# A minibinder on the helical surface of a GntR family regulator

The binder covered a mostly helical surface near the C-terminus of its target, a GntR family transcriptional regulator. Arginines and acidic residues lined this surface, interrupted by a tyrosine, a leucine and a patch of alanines. The binder's second and third helices lay against it.

Target sequence: MDDEAMNARGRRSGTGGMSPGRSGGRLADEVYDTLLGQLMSLRIEPGSRVTIDVLARELGVSQTPIRDALNRMEAEGLVVRVPHAGYRIPPQITRHRFEDMLEVRLLLEPAAARRSAERASPEQVAGLRRMLEEMAELEGGNGLMAYGAFGLRDAAFHDLVALSAENQVIRETLARLHSHVHLFRLHHDTQVTHLAMAEHEDIVAAIAARDPDAAAYAMRRHILRSGERFRRLFDEVKDADAMAVEA

Starting binder sequence: SEEREREIERLRREFRRDMERFIKRAEELLKRGADLEEFEKLDEEFLRVLRKYHEDFIALGAFIDEEMNYYDSRFSKIIRQGPRDWLERRARQ

The two are predicted to dock like this:
């Protein structure tokens, strides 16, 4: 396996956070990110079950960091604990829930981008540029792991925009949606990541130029266009499910 | 069926004509240096029309993703240029 996603940023691939004997706290964070990427790439399928024992074997770590990561994911609604049987992965979101989530994003994210253009520190602007570079390196990657890694970076990008808007309530509200997990789980498509990169570049350009109206515009455009791309994929999944139910 | 294929082809022709009209409208906005709001309204209308066509093709059992992406890319290039020109003009102040 080419470990581009595992070692692209100088992390050691042979000990890429999964080695036995590492600190439980940091290792649990790495397990959390790994599992989140697997959810987004459909390596762990909606509706399936996972157990601590199986995950510990697959990832090559003790049960403690797995348990810690899953406890965090359960608190965030990403998994559901099933007593004596491990954890259940929730099904794909409904079309109705998808549209409701998009509505909240359209109310909050353009406003956050506007405020970011006014308030982001030079360090935060530089951070946004670094995230563009990181996502660009993943954009051309092959396979489901590159797609999941891109999803994690996409979430971090939107979070930094929200953070630099200096409204912690907006940031926390957006984080609770887990938009990146729900959207990227619908279906992977490398065309999606390519188009998103151009949109991310436009957002950063407007924030760096300190133009609040342009930043809000660029973010609104991104959310609307991203929504359309995922809506198409969601419609395709619905047709497949309808055929299966009626058989 | 031959009848369904004819309907699909008729719909493709309508789609192409509408997409070219959107491209022309976007080029006109760019040429006259339109406001961000005008670009935003046109983009939202474009996306609504694109969504409608996608739904109609799916209902006929047809998938036109490559052609939709082609026009979306062409339109997006123009729509992106307007706000960048706006930023450049303000930077010269």
């Amino acid at each position: 396996m080419d470990d581009e996603a595992m070692n692209a940023r100088g992390r050691r691939s042979g000990t890429g956070g999964m080695s036995p004997g590492r600190s439980g706290g940091r290792l649990a964070d790495e397990v959390y990110d790994t599992l989140l990427g697997q959810l987004m790439s459909l390596r762990i399928e909606p509706g399936s079950r996972v157990t601590i024992d199986v995950l510990a074997r697959e990832l090559g770590v003790s049960q403690t960091p797995i348990r810690d990561a899953l406890n965090r994911m359960e608190a965030e609604g990403l998994v559901v604990r099933v007593p004596h049987a491990g954890y259940r992965i929730p099904p794909q979101i409904t079309r109705h829930r998808f549209e409701d989530m998009l509505e909240v994003r359209l109310l909050l994210e353009p406003a956050a981008a506007r405020r970011s253009a006014e308030r982001a520190s030079p360090e935060q602007v530089a951070g946004l540029r670094r995230m563009l570079e990181e996502m660009a390196e993943l954009e051309g990657g092959n396979g489901l792991m590159a797609y999941g890694a891109f999803g994690l970076r996409d979430a971090a990008f939107h979070d930094l925009v929200a953070l630099s808007a200096e409204n912690q309530v907006i940031r926390e509200t957006l984080a609770r949606l887990h938009s990146h997990v729900h959207l990227f789980r619908l279906h992977h498509d490398t065309q999606v990541t390519h188009l998103a990169m151009a949109e991310h570049e436009d957002i950063v350009a407007a924030i760096a130029a300190r133009d609040p109206d342009a930043a809000a515009y660029a973010m609104r455009r991104h959310i609307l266009r991203s929504g359309e791309r995922f809506r198409r994929l969601f419609d395709e999944v619905k047709d497949a499910d309808a055929m299966a139910v009626e058989a | 069926s031959e009848e369904r294929e004819r309907e699909i082809e008729r719909l493709r022709r309508e789609f192409r004509r509408d997409m070219e009209r959107f491209i022309k409208r976007a080029e006109e906005l760019l040429k006259r240096g339109a406001d961000l709001e005008e670009f935003e309204k046109l983009d939202e209308e474009f996306l609504r029309v694109l969504r409608k066509y996608h739904e109609d093709f799916i209902a006929l059992g047809a998938f036109i993703d490559e052609e939709m992406n082609y026009y979306d890319s062409r339109f997006s290039k123009i729509i992106r240029q307007g706000p960048r020109d706006w930023l450049e003009r303000r930077a010269r102040q």

All structures and shifts in binding came from computation, not measurement. Each round changed the incumbent, the best design up to that point. Residues numbered up to 93 below are the binder's, and all higher numbers are the target's.

## Along the second helix

Round 1 put tryptophan in place of His54, late in helix 2, and predicted affinity increased. Histidine had rested against the target's Arg232. Tryptophan kept that contact and added a hydrogen bond to Asp235, perhaps through the longer reach of its ring. This design became the incumbent.

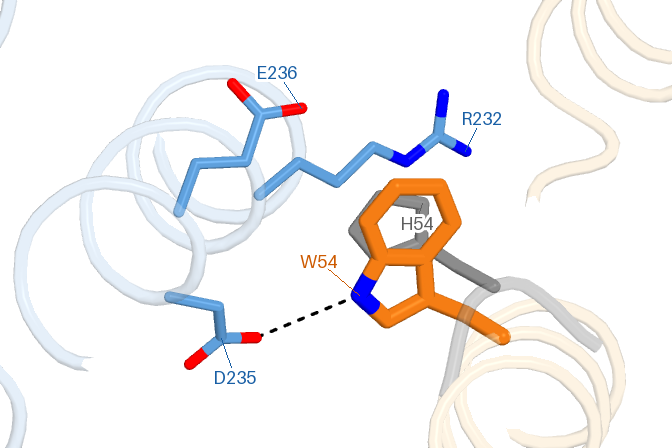
Tryptophan (orange) in place of His54 (gray), with target residues Arg232, Asp235 and Glu236 in blue. Dashes in these pictures mark polar contacts in a single prediction; the text goes by what most predictions agree on, which may be fewer bonds.

Round 2 tried glutamate in place of Leu36, at the helix's other end. Predicted affinity decreased sharply. Leucine had nestled against Asp213 and Ala214, whereas the variant could not be placed reliably on the target. A carboxylate probably suited neither the neighbouring acid nor the nonpolar alanine.

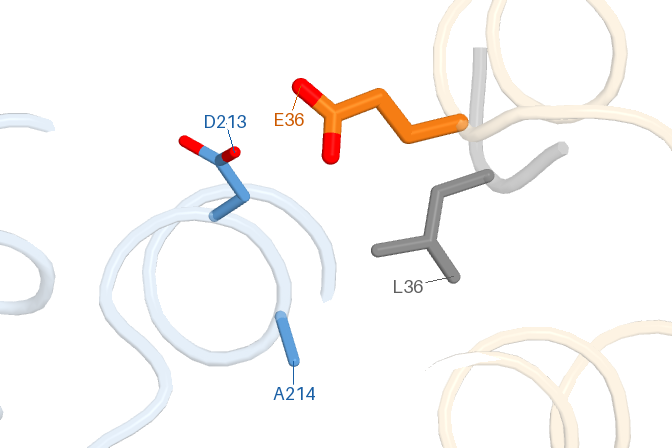
Glutamate in place of Leu36, with the target's Asp213 and Ala214.

With alanine in place of Arg51 in round 3, predicted affinity was essentially unchanged. Arginine had lain against Glu228 and the like-charged Arg231, while alanine only grazed Glu228. Lost packing may have offset relief from repulsion. The incumbent stayed.

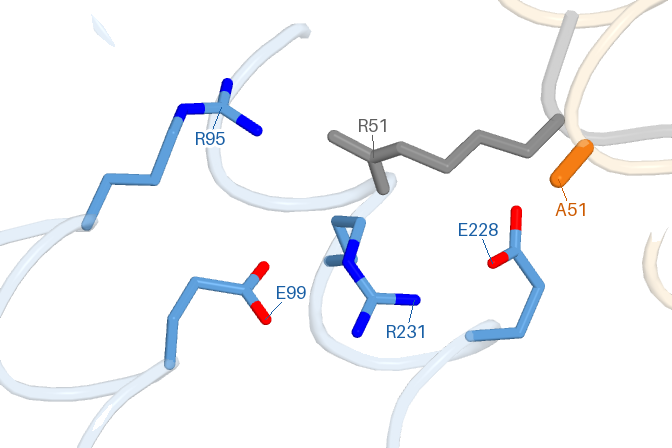
Alanine in place of Arg51, with target residues including Glu228 and Arg231.

## Across both contact helices

Round 4 combined valine in place of Ile58 with glutamate in place of Pro83, and the predicted effect was positive. On helix 2, valine brushed Asp235, where isoleucine had made no steady contact. On helix 3, glutamate preserved proline's contact with Tyr217 and formed a salt bridge to Arg221, despite lying near the acidic Asp202. Asp43 lost its own bridge to Arg221. Neither change could be credited separately, and both were carried forward.

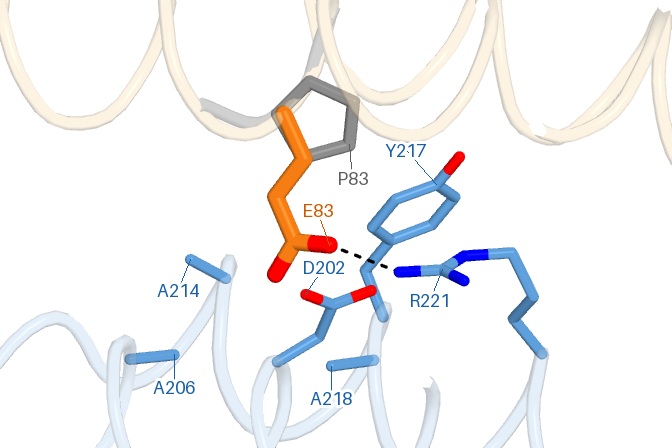
Glutamate in place of Pro83, with target residues including Asp202, Tyr217 and Arg221.

Round 5 brought histidine in place of Trp54, phenylalanine in place of Ile79 and leucine in place of Glu83. The predicted effect was neutral. Histidine now matched tryptophan's contacts, including the Asp235 hydrogen bond, and position 79 still only skimmed Tyr217 and Arg221. Leucine exchanged glutamate's contacts for packing against Asp202, while Asp43 recovered its Arg221 bridge. None of the changes was kept.

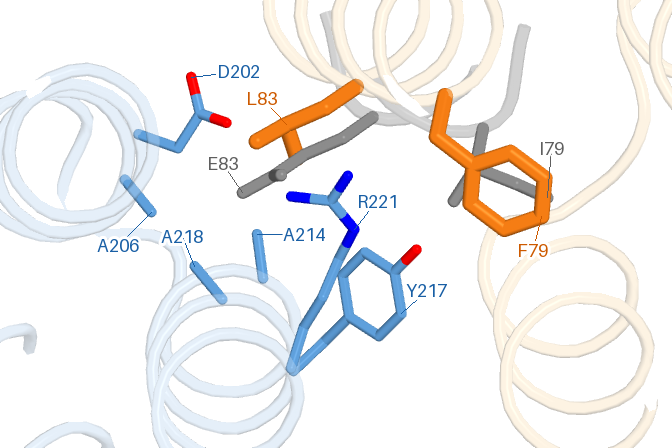
Leucine in place of Glu83 and phenylalanine in place of Ile79, with the target's Asp202, Tyr217 and Arg221.

In round 6, alanine in place of Glu40, glutamine in place of Arg51 and serine in place of Asp65 left predicted affinity about level. Salt bridges from position 40 to Arg220 and from 51 to Glu228 disappeared. In possible compensation, serine turned an acid's close approach to Glu236 into a hydrogen bond, and Trp54 and Phe63 gained packing. The incumbent stood.

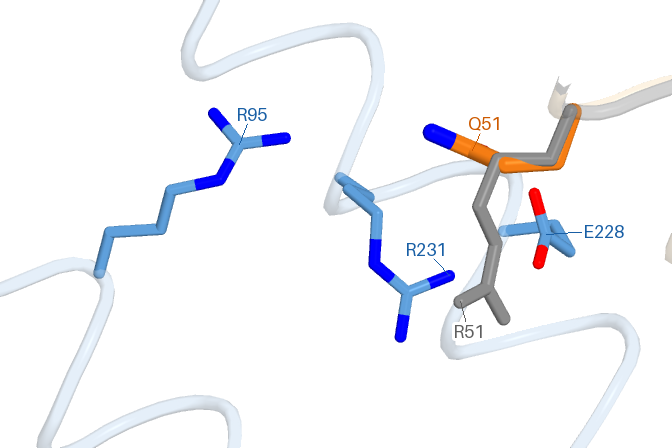
Glutamine in place of Arg51, with the target's Arg95, Glu228 and Arg231.

## Around the alanine patch and Tyr217

Round 7 paired lysine in place of Leu36 with aspartate in place of Asn69. The predicted effect was strongly negative. Leucine had covered Ala214 and Tyr217, but lysine scarcely reached Asp213. Aspartate turned a faint contact with Arg232 into a salt bridge and met Leu195. Given round 2, losing leucine was the likelier cause, although the pairing left this unproven.

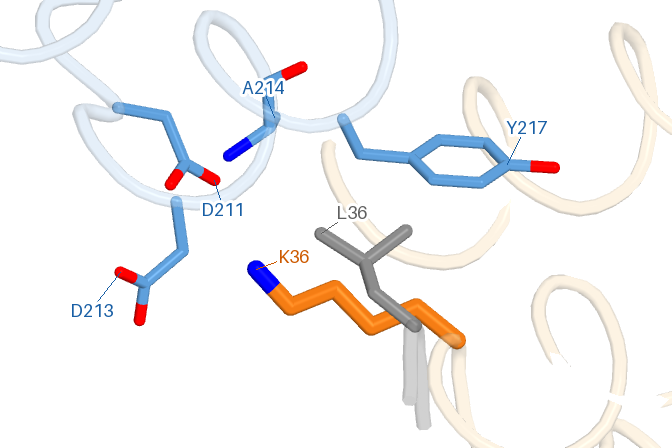
Lysine in place of Leu36, with the target's Asp213, Ala214 and Tyr217.

Tyrosine in place of Arg90, near the end of helix 3, brought a large decrease in predicted affinity in round 8. Arginine's salt bridge to Asp211 gave way to packing on that residue and a hydrogen bond to the Arg210 backbone. The rigid ring may have fitted poorly, though these contacts did not explain so large a decrease.

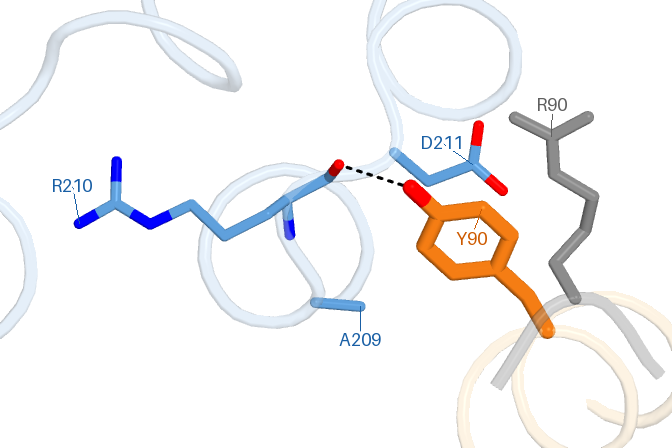
Tyrosine in place of Arg90, with the target's Ala209, Arg210 and Asp211.

Round 9 introduced histidine in place of Phe75 and glutamine in place of Leu87, both on helix 3. Predicted affinity decreased. Position 75 remained marginal to Arg225. Leucine had spanned Ala205, Ala206 and Asp211, whereas glutamine met Ala214, and Trp86 lost its hydrogen bond to Asp211. A polar amide was plausibly a poorer cover for the alanine methyl groups.

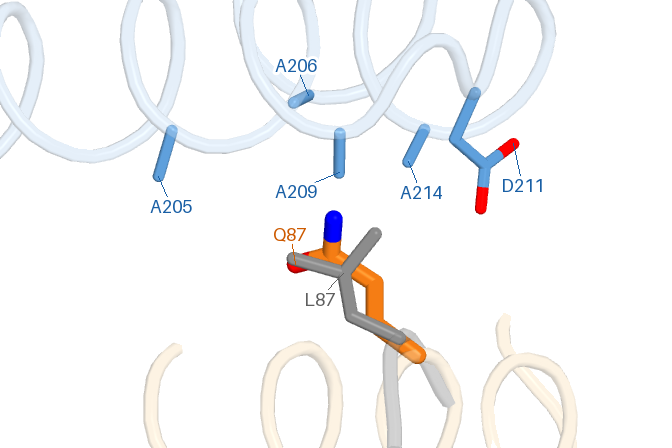
Glutamine in place of Leu87, with the target's Ala205, Ala206, Asp211 and Ala214.

Round 10 tested glutamine in place of Glu40, aspartate in place of Glu44 and phenylalanine in place of Met68. Predicted affinity held steady. Glutamine stayed against Tyr217 without the bridge to Arg220. The shorter aspartate kept its own Arg220 bridge but no longer reached Leu224, and position 68 still only brushed Arg232. These changes were dropped.

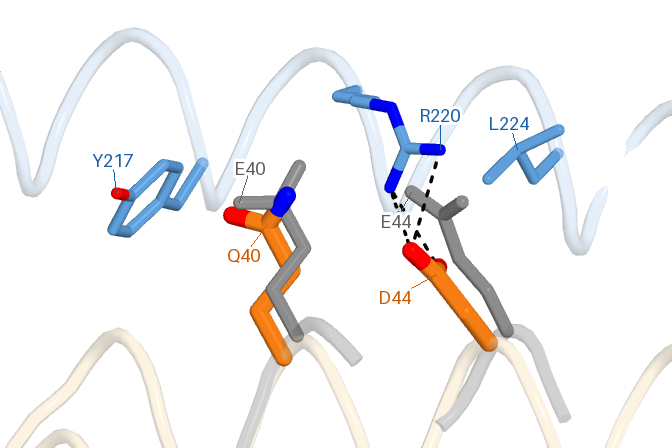
Glutamine in place of Glu40 and aspartate in place of Glu44, with the target's Tyr217, Arg220 and Leu224.

For tyrosine in place of Leu36, in round 11, the predicted effect was negative. Both side chains contacted Ala214 and Tyr217, but Tyr217 gained contact with Glu37 and lost it with Glu83. Alongside the charged variants, this suggested a preference for a nonpolar side chain of moderate size.

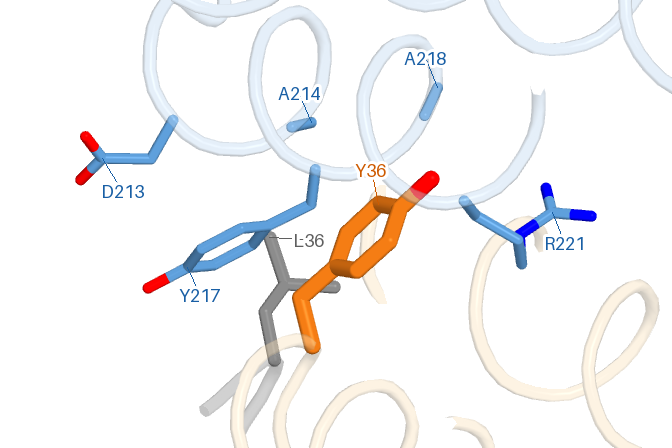
Tyrosine in place of Leu36, with the target's Asp213, Ala214 and Tyr217.

## The arginine-rich stretch and the Asp211 loop

Round 12 put glutamine in place of Arg51 on its own, and predicted affinity decreased steeply. Glutamine only skimmed Glu228 and Arg231, giving up the salt bridge to the former, while Arg80 lost its hydrogen bond to the Ala198 backbone. The contacts did not explain the result well, since alanine here had been neutral, as had glutamine in round 6's combination.

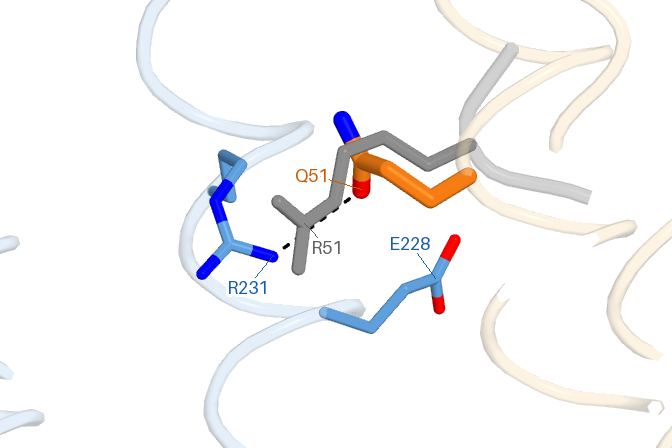
Glutamine in place of Arg51, with the target's Glu228 and Arg231.

Round 13 combined lysine in place of Glu40, glutamate in place of Arg51 and leucine in place of Glu83. Predicted affinity increased. Lysine kept the Tyr217 contact but lost the Arg220 bridge. Glutamate still lay against Glu228 and turned repulsion from Arg231 into a salt bridge. Leucine settled against Asp202, removing another like-charge pairing, and Asp43 took over the Arg221 bridge and hydrogen-bonded to Tyr217. Better charge matching was a plausible reason, though no change was isolated. All three entered the incumbent.

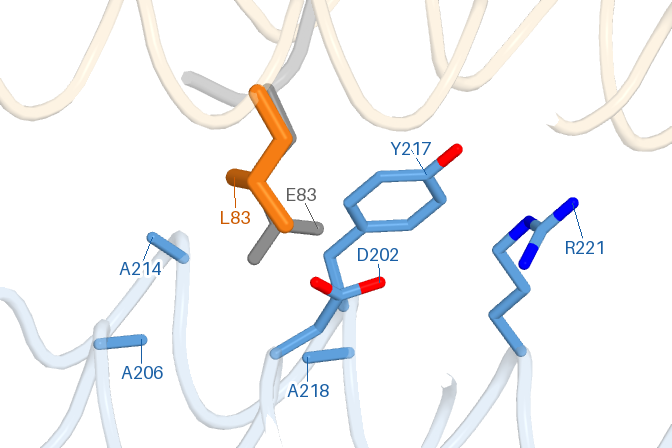
Leucine in place of Glu83, with target residues including Asp202, Tyr217 and Arg221.

Round 14 brought glutamine in place of Lys40, aspartate in place of Leu47 and phenylalanine in place of Ile79, with a strongly negative predicted effect. Glutamine retained the Tyr217 contact, and phenylalanine leaned on Arg221. Midway along helix 2, leucine's packing against Leu224 and Glu228 gave way to a glancing contact with Arg225, and Glu51 lost its bridge. Aspartate was the main suspect, because the other two residues had appeared in neutral combinations.

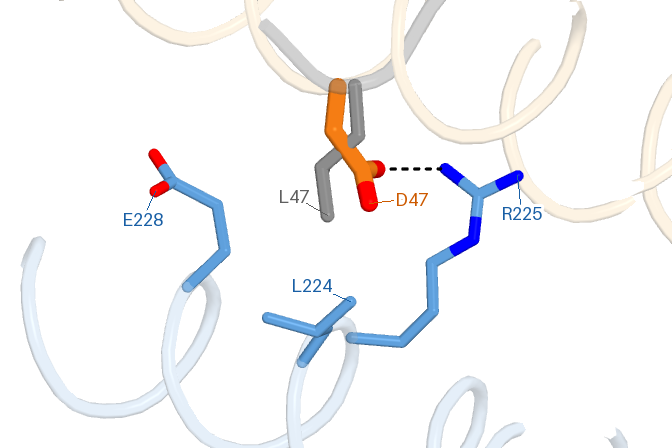
Aspartate in place of Leu47, with the target's Leu224, Arg225 and Glu228.

With proline in place of Ser76 in round 15, predicted affinity decreased. Serine's hydrogen bond to Arg221 was replaced by packing against Arg225, and Arg232 switched partners from Asp65 and Asn69 to Met68 and Asp72. Proline lacks a backbone amide hydrogen and may have distorted helix 3.

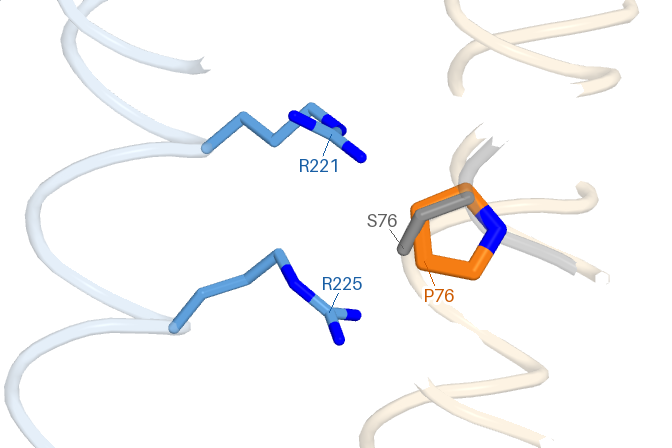
Proline in place of Ser76, with the target's Arg221 and Arg225.

Round 16 tried methionine in place of Arg90, and the predicted effect was negligible. Methionine made only faint contact with Asp211, so the salt bridge appeared dispensable. The decrease in round 8 therefore probably reflected tyrosine itself. The incumbent kept arginine.

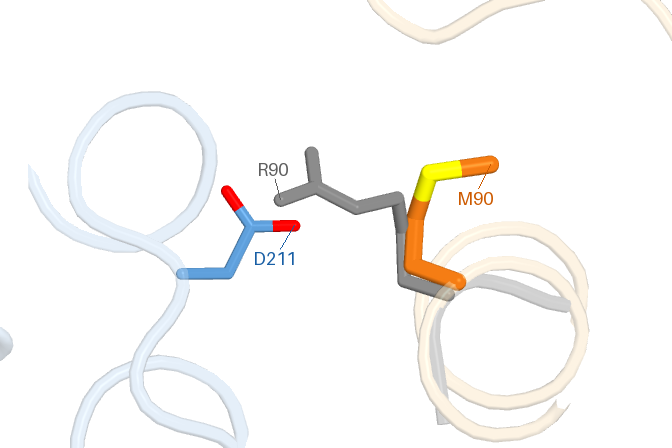
Methionine in place of Arg90, with the target's Asp211.

## The whole interface

The best design came from round 13, with predicted affinity far above that of the start and a confidently modelled interface. It carried Lys40, Glu51, Trp54, Val58 and Leu83.

Final binder sequence: SEEREREIERLRREFRRDMERFIKRAEELLKRGADLEEFKKLDEEFLRVLEKYWEDFVALGAFIDEEMNYYDSRFSKIIRQGLRDWLERRARQ

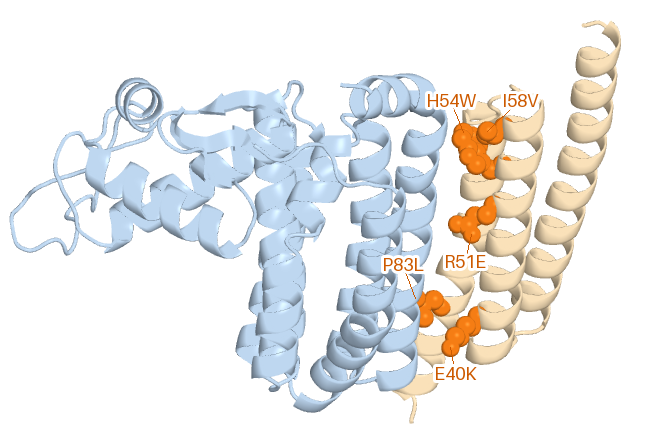
The final complex, with the target pale blue, the binder pale orange and side chains that differ from the start as orange spheres.

The predictions favored medium-sized nonpolar side chains over the target's nonpolar spots: Leu36 on Ala214 and Tyr217 and, judging from combined changes, Leu47 on Leu224 and Leu87 on Ala205 and Ala206. They also favored tryptophan at 54, although histidine served in one combination, and a hydrogen-bonding serine over proline at 76.

Around these, the preferred design set acids at 43, 44, 51, 65 and 72 against the target's arginines, Arg80 against Glu201 and Asp202, and an uncharged leucine at 83. Position 40 tolerated varied side chains in combinations, and 90 accepted arginine or methionine. The predictions argued against charge or an aromatic ring at 36, tyrosine at 90, proline at 76, glutamine alone at 51 and, less certainly, polar replacements for the leucines at 47 and 87.